Side-chain swaps in a minibinder against lumazine-binding protein

A lone tryptophan sits on one strand of this binding site, which also offers tyrosines, a methionine and several arginines. The target is a lumazine-binding protein from Pseudomonadota, and its partner is a 94-residue minibinder. Nothing here is measured: every structure and every effect on binding is a computed prediction.

Target sequence: MKRITQAMVVSLAGMLQISTAGANEDIEQIKQVIQWYFDGTAQGKPALVEQAFLPSLELQYVDSSGAFKRWSGQTYISGIEEGRKNNRVGEIIAIDVTGDSAMAKATITNRNMVYTDYFLLLKLNQGWKITNKIFTRQQVRSHQYAK

Starting binder sequence: MKVRIKGINKKLSGGVILFAIQLTRMSDTEINVFLDVKSKKFNEHRYLYLFVDVNEDGSYDYDFDIVPSPVTKKVKKELIDYIEEKNLFKLVSV

Co-folded model of the target and the binder:
Amino acid sequence: MKRITQAMVVSLAGMLQISTAGANEDIEQIKQVIQWYFDGTAQGKPALVEQAFLPSLELQYVDSSGAFKRWSGQTYISGIEEGRKNNRVGEIIAIDVTGDSAMAKATITNRNMVYTDYFLLLKLNQGWKITNKIFTRQQVRSHQYAK
Amino acid sequence: MKVRIKGINKKLSGGVILFAIQLTRMSDTEINVFLDVKSKKFNEHRYLYLFVDVNEDGSYDYDFDIVPSPVTKKVKKELIDYIEEKNLFKLVSV
């Protein structure tokens, strides 16, 4: 029983350390995956987006009529013009990780347009992948034109 | 200074059909153009954003949002040509 008492203390510290280190590592890896998406779309680098996406990924949104719409991730990637740069700025707002599953929220701002992206991610043998994205967009007018 | 034009059935290259245009004056120097197109490749409506800068001499510069376009560069040019041919920027001039 003496080793059980000290093992409980060590096991708790070890479990806390493993849990903390594992969660921190997962968060940094998810940030990197999302950064590939940001960079791929901002710099015209479809290969970075392909690296971030699970091959079967779909993007989903609600159009202006209220109807459900979807893009396959492959169609999305094929539409990225190679080498075309722009001023899109991505910001990760939140990441929530549980085991091998995660969700994230991000914004992408380009000129007067703001996209809000919600990602679902899974940790596969080769690392974290975005498996689904839903999104919406808003126009931000200058105050002199907003009513 | 928002104008929506619906019911356009303009056939473009590659089996693309332009259905609607919305122009929104965002500032003295910026107009946003929202384009509703149907592409035979996807057999569904897709939406494009075109950022338009209004230069001091009254000329326009165009910048399609880089996020994936269901249309080719040729069709993008045809969309711009249509907007200019119809003089649509006048509808949101100050």
């Amino acid at each position: 029983m003496k080793r059980i008492t000290q093992a409980m203390v060590v096991s708790l510290a070890g479990m806390l350390q493993i849990s903390t280190a594992g969660a921190n590592e997962d968060i940094e890896q998810i940030k990197q995956v999302i950064q590939w998406y940001f960079d791929g779309t901002a710099q015209g680098k479809p290969a970075l987006v392909e690296q971030a996406f699970l091959p079967s990924l779909e993007l989903q949104y609600v159009d202006s009529s209220g109807a459900f719409k979807r893009w396959s991730g492959q169609t999305y990637i094929s539409g990225i013009e190679e080498g075309r740069k722009n001023n899109r700025v991505g910001e990760i707002i939140a990441i929530d990780v549980t085991g091998d599953s995660a969700m994230a929220k991000a914004t992408i701002t380009n000129r007067n347009m703001v996209y809000t992206d919600y990602f679902l991610l899974l940790k596969l043998n080769q690392g974290w992948k975005i498996t689904n994205k839903i999104f919406t967009r808003q126009q931000v007018r200058s105050h002199q034109y907003a009513k | 200074m928002k104008v929506r034009i619906k019911g356009i059935n303009k056939k473009l290259s590659g089996g693309v059909i332009l259905f609607a245009i919305q122009l929104t004056r965002m500032s003295d120097t910026e107009i946003n153009v929202f384009l509703d197109v149907k592409s035979k490749k996807f057999n569904e409506h897709r939406y494009l954003y075109l950022f338009v800068d209004v230069n001091e001499d009254g000329s326009y510069d165009y910048d399609f949002d880089i996020v994936p376009s269901p249309v080719t560069k040729k069709v993008k040019k045809e969309l711009i040509d249509y907007i200019e041919e119809k003089n649509l920027f006048k509808l949101v001039s100050v």

Each design applies one or two swaps to the working design, meaning the best so far, and is compared with it.

1. F51W enlarges binder Phe51, a fifth-strand residue that rests against target Asn110, Arg111 and Met113. Predicted affinity is essentially unaltered. The tryptophan keeps those neighbours and adds a hydrogen bond to target Asn112, while binder Pro68 loses touch with target Tyr76 and Gly79. The gains and losses may cancel, and Phe51 stays.

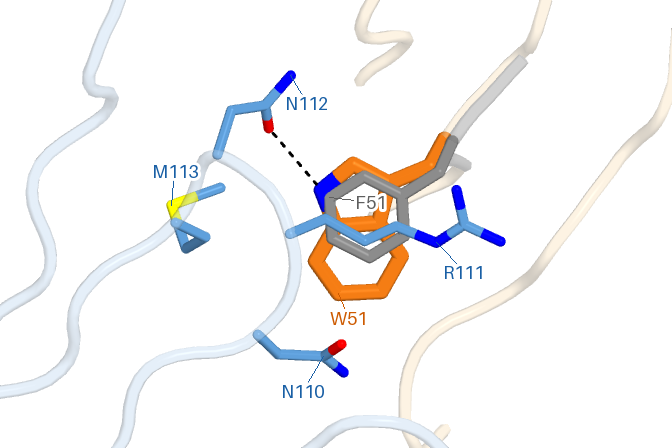
F51W beside target Asn110, Arg111, Asn112 and Met113, with the old side chain gray, the new one orange and target residues blue. Each close-up shows one of several predicted models, with close polar atoms joined by dashes; the description keeps to bonds found in a majority of the models.

2. D63E lengthens binder Asp63, which forms salt bridges from the sixth strand to target Arg84 and Arg111. Here the swap keeps modelled binding about steady. Glutamate bridges only to Arg111, which suggests that keeping an acid by that arginine is enough. The working design retains aspartate.

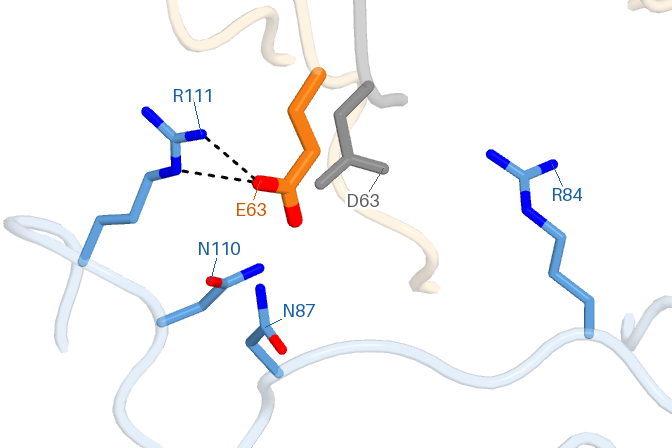
D63E with target Arg84, Asn87, Asn110 and Arg111.

3. Y49W/F64Q alters two binder strands. Tyr49 lies against target Met113, Arg137 and Gln139, and binder Phe64 hydrogen-bonds through its backbone to target Arg84. Expected affinity after the pair is reduced. The variant cannot be placed reliably on the target, so contacts offer no explanation, and neither swap is kept.

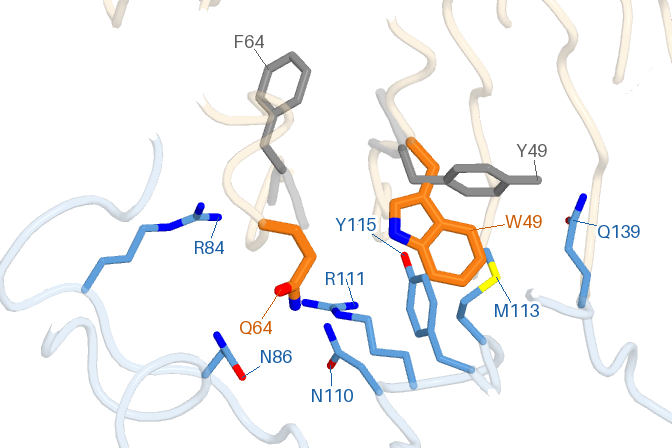
Y49W/F64Q laid onto the earlier pose, near target Arg84, Met113, Tyr115 and Gln139.

4. Y47W replaces binder Tyr47, on the fifth strand, which touches target Tyr61 and Asp63 and hydrogen-bonds to the latter. Against the working design, the computed outcome is about flat. Tryptophan merely grazes target Ser64. Since losing the tyrosine's contacts costs so little, they probably contribute little. The swap is set aside.

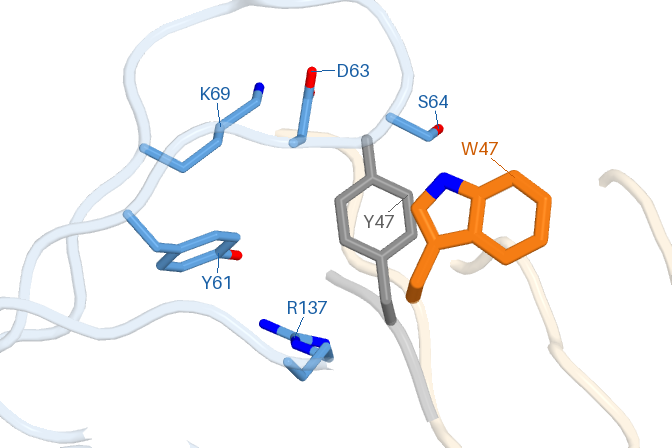
Y47W with target Tyr61, Asp63, Ser64, Lys69 and Arg137.

5. Y47E puts an acid in place of the same binder tyrosine, beside target Tyr61 and Asp63. This form is predicted to grip the target far more tightly. Glutamate forms a salt bridge with target Arg137, hydrogen-bonds to the side chain and backbone of target Ser64, and uses its own backbone to bond to Tyr61. A carboxylate can pair with arginine while accepting other hydrogen bonds, which probably suits this polar spot better than a ring. Y47E joins the working design.

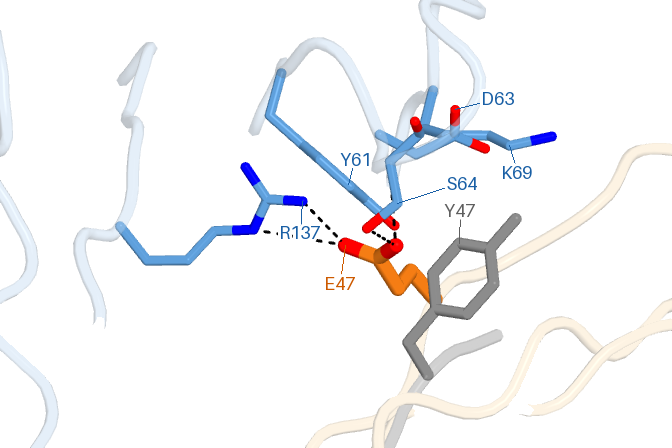
Y47E with target Tyr61, Asp63, Ser64, Lys69 and Arg137.

6. D53Y exchanges binder Asp53, a fifth-strand salt-bridge partner of target Arg111, for an aromatic residue. Here predicted binding is greatly diminished. Tyrosine finds no lasting contact, and binder Thr24 parts from target Arg141. The likely cause is the missing charge pair, which a neutral ring cannot replace. Asp53 stays.

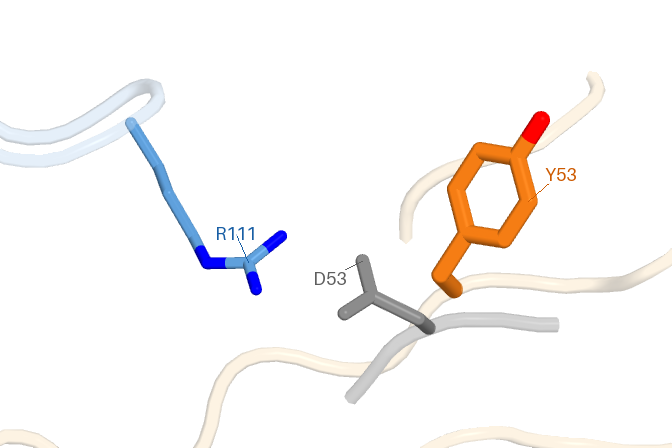
D53Y with target Arg111.

7. R46E reverses the charge of binder Arg46, on the fifth strand, which leans on target Trp71 and hydrogen-bonds to the backbone of target Arg70. Modelled affinity is severely compromised. Glutamate hydrogen-bonds to target Tyr61 and Trp71, but binder Phe34 leaves target Met113 and Gln139. Satisfying an acid beside these rings may pull the sheet out of position, so new hydrogen bonds need not mean a better fit. The swap is dropped.

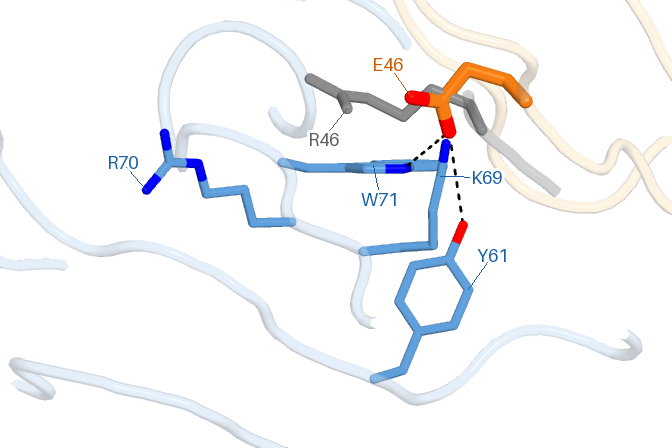
R46E with target Tyr61, Lys69, Arg70 and Trp71.

8. N32S/E44W changes binder Asn32, which hydrogen-bonds from the fourth strand to target Asn112 and Gln139, and binder Glu44, which touches target Arg70 from the fifth. The pair sharply lowers computed binding. The shorter serine reaches only Asn112, and tryptophan has no stable partner. Either loss could be responsible, and neither swap is carried forward.

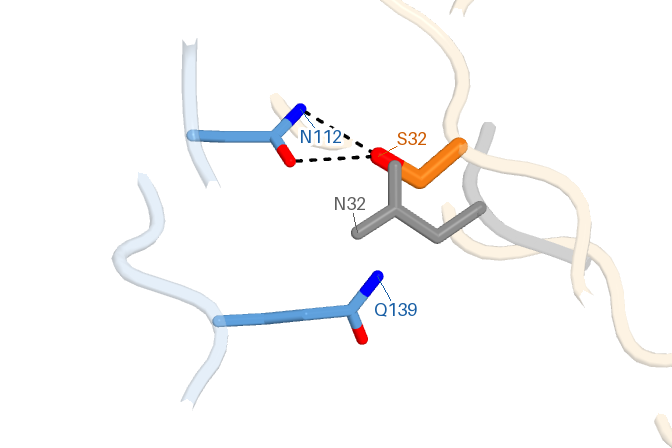
N32S with target Asn112 and Gln139.

9. M26E places a charge on the binder's third strand, where Met26 lies along target Asn112, Gln139, Val140 and Arg141 and makes backbone hydrogen bonds to target Ser142. Predicted affinity afterwards is much reduced. Glutamate only brushes Asn112 and Gln139, and binder Arg25 and Asp28 let go of target Tyr145. Methionine's flexible, nonpolar chain seems to seat this whole segment, whereas a carboxylate prefers water. Met26 remains.

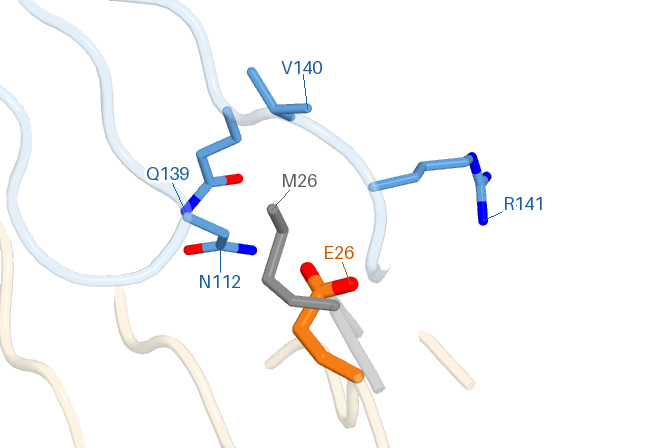
M26E with target Asn112, Gln139, Val140 and Arg141.

10. S27F/F34W adds bulk to the binder's third and fourth strands. Ser27 skims target Ser142 and Tyr145, while binder Phe34 sits against target Met113, Arg137 and Gln139. Relative to the working design, the computed outcome is strongly negative. No dependable pose emerges, so crowding is only a guess and neither swap can be singled out. Both are discarded.

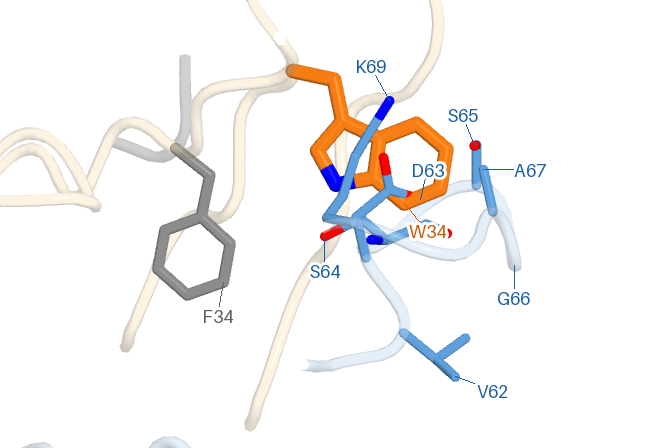
F34W laid onto the earlier pose, near target Asp63, Ser64, Ser65 and Lys69.

11. E47R flips the charge of binder Glu47, which pairs with target Arg137 and hydrogen-bonds to target Ser64. This form is expected to hold the target far less tightly. Arginine keeps just a glancing contact with Ser64, and the salt bridge is gone. Together with the tyrosine and tryptophan variants, this suggests a specific preference for an acid facing Arg137. Glu47 stays.

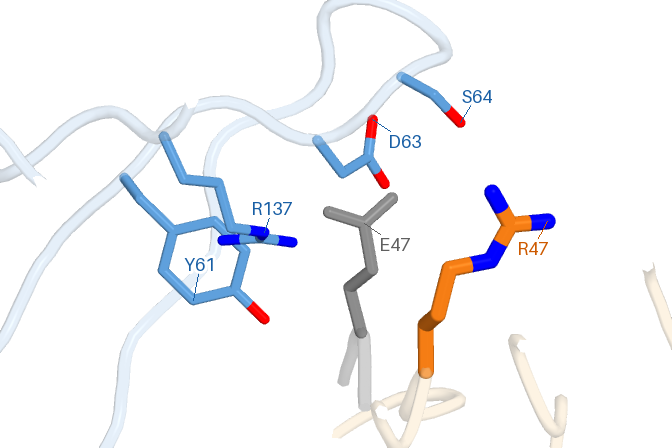
E47R with target Tyr61, Asp63, Ser64 and Arg137.

12. R4L/I66K alters binder Arg4, a first-strand residue in faint contact with target Ser64 and Ser65, and binder Ile66, a loop residue nestled against target Thr41, Tyr76, Gly79 and Ile80. Modelled binding is heavily diminished. Leucine makes no consistent contact, and lysine lies by target Arg84 and Asn86, away from the isoleucine's patch. Lost nonpolar packing and repulsion from Arg84 are plausible causes, though the swaps are not tested separately. Neither is kept.

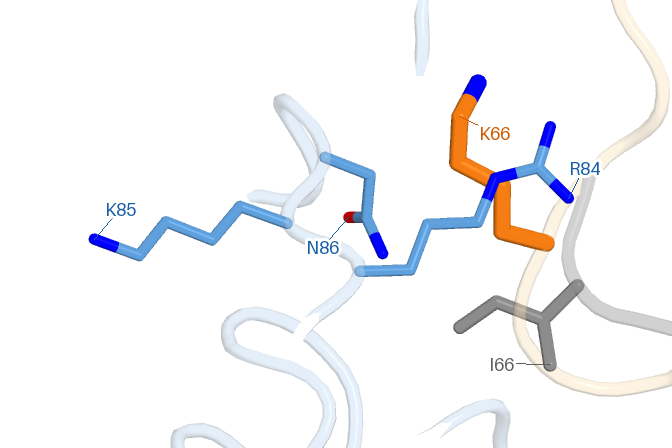
I66K with target Arg84, Lys85 and Asn86, the old binder laid onto the new pose.

13. S27R/R46E changes binder Ser27, at the fringe of target Ser142 and Tyr145, along with binder Arg46, the neighbour of target Arg70 and Trp71. Predicted affinity is badly compromised. The complex is too uncertain for its contacts to be read. R46E alone already carries a large penalty and may account for this one, leaving the effect of S27R unknown. The working design stands.

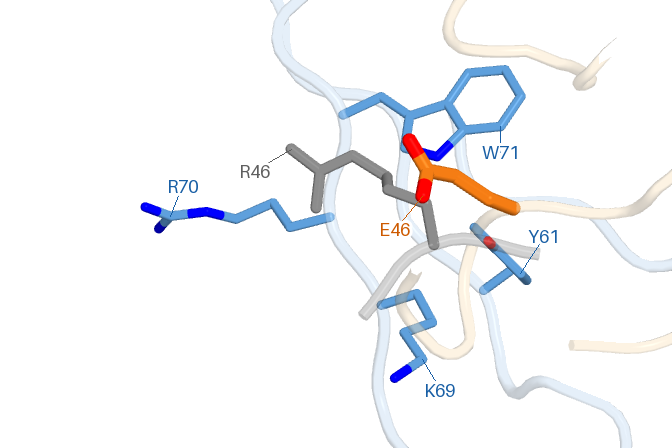
R46E laid onto the earlier pose, near target Tyr61, Lys69, Arg70 and Trp71.

14. R46V/Y49V puts two valines on the binder's fifth strand. Arg46 contacts target Arg70 and Trp71, while binder Tyr49 touches target Met113, Tyr115 and Arg137, hydrogen-bonding to the last. Here the pair raises predicted binding. Binder Val46 still meets Trp71, and Val49 still meets Met113 and Arg137. Elsewhere, binder Arg4 and Phe34 engage target Ser64, and binder Asp36 gains a salt bridge to target Lys69. Valine favours strands, and its small size may let the surfaces settle together, but neither swap can take sole credit. Both enter the working design.

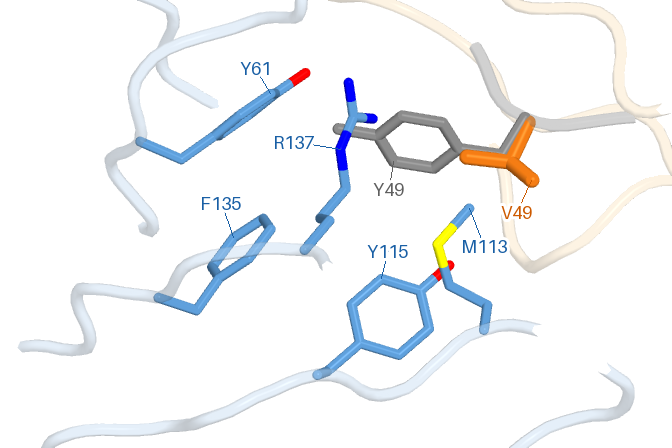
Y49V with target Tyr61, Met113, Tyr115, Phe135 and Arg137.

15. M26H substitutes a polar ring for binder Met26, which runs beside target Asn112 and the stretch from Gln139 to Ser142. Computed affinity is reduced. Histidine touches Asn112, Gln139 and Ser142 and bonds to the backbone of target Val140, but the backbone bonds to Ser142 vanish, and binder Thr24 and Arg25 lose packing. As with glutamate, a polar replacement appears to loosen the segment. Methionine is retained.

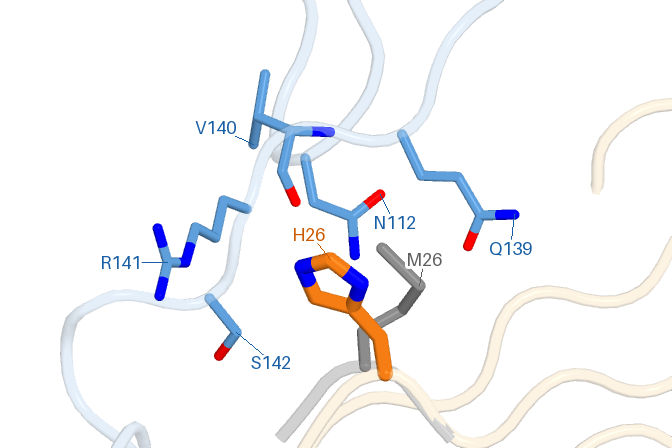
M26H with target Asn112, Gln139, Val140, Arg141 and Ser142.

16. F42Y adds a hydroxyl to binder Phe42, a loop residue resting on target Thr75. Compared with the working design, modelled binding is roughly flat. Tyrosine rests on the same threonine and gains no hydrogen bond to the target, so the shared ring presumably supplies the contact. Phe42 stays.

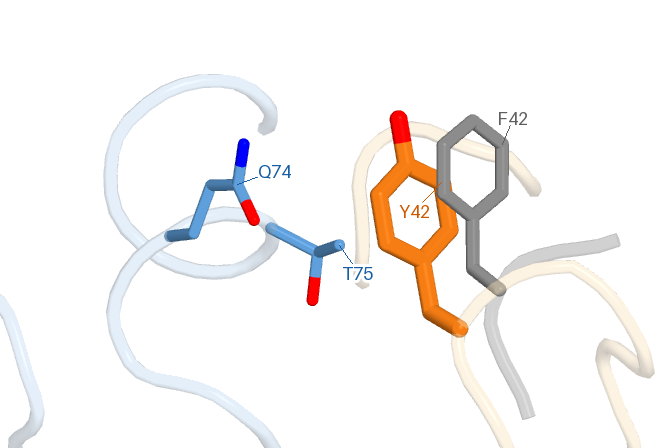
F42Y with target Gln74 and Thr75.

17. D36E/E44D changes the lengths of two acids. Binder Asp36, on the fourth strand, bridges to target Lys69 near target Asp63. Binder Glu44 now touches target Trp71 and hydrogen-bonds to target Ser72 and Thr75. This form is predicted to grip far less tightly. Binder Glu36 loses the bridge yet remains near the target's acid, while binder Asp44 loses its hydrogen bonds and scarcely reaches target Lys69 and Arg70. With charge conserved, reach probably matters at one or both positions. The pair is rejected.

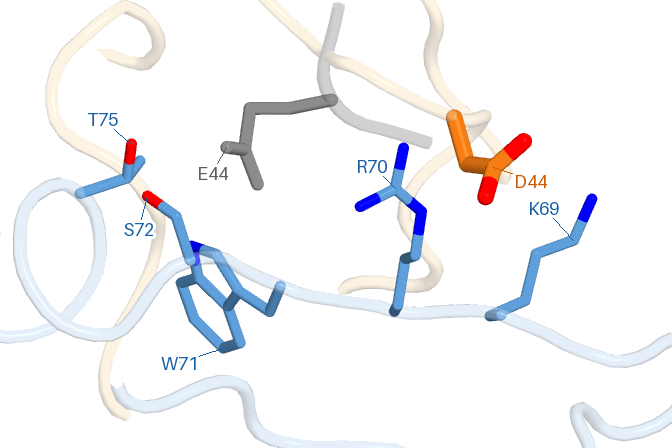
E44D with target Lys69, Arg70, Trp71, Ser72 and Thr75.

The best design overall carries R46V/Y47E/Y49V. It is predicted to bind far better than the start, and its interface is modelled with confidence.

Final binder sequence: MKVRIKGINKKLSGGVILFAIQLTRMSDTEINVFLDVKSKKFNEHVELVLFVDVNEDGSYDYDFDIVPSPVTKKVKKELIDYIEEKNLFKLVSV

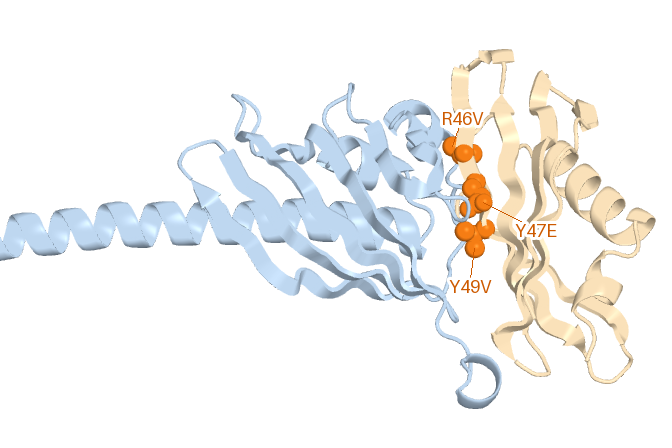
The final complex, with the target pale blue, the binder pale orange and the side chains changed by R46V/Y47E/Y49V as orange spheres.

For this target, the predictions favour well-placed acids facing its arginines. The clearest cases are binder Glu47, opposite target Arg137 and Ser64, and binder Asp53, opposite target Arg111. Binder position 63 accepts either acid. On the evidence of paired swaps, binder Asp36 and Glu44 are best left at their present lengths, as is Asn32.

Between the charges, the models prefer nonpolar packing: binder Met26 along target Gln139 to Arg141, and binder valines at 46 and 49, supported only as a pair, against target Trp71 and Met113. Binder Phe34 and Ile66 also appear worth keeping, while positions 42 and 51 tolerate the alternative aromatic rings tried.

The predictions argue against an acid at binder position 46, arginine at 47, glutamate or histidine at 26, and an aromatic ring in place of the acid at 47 or 53.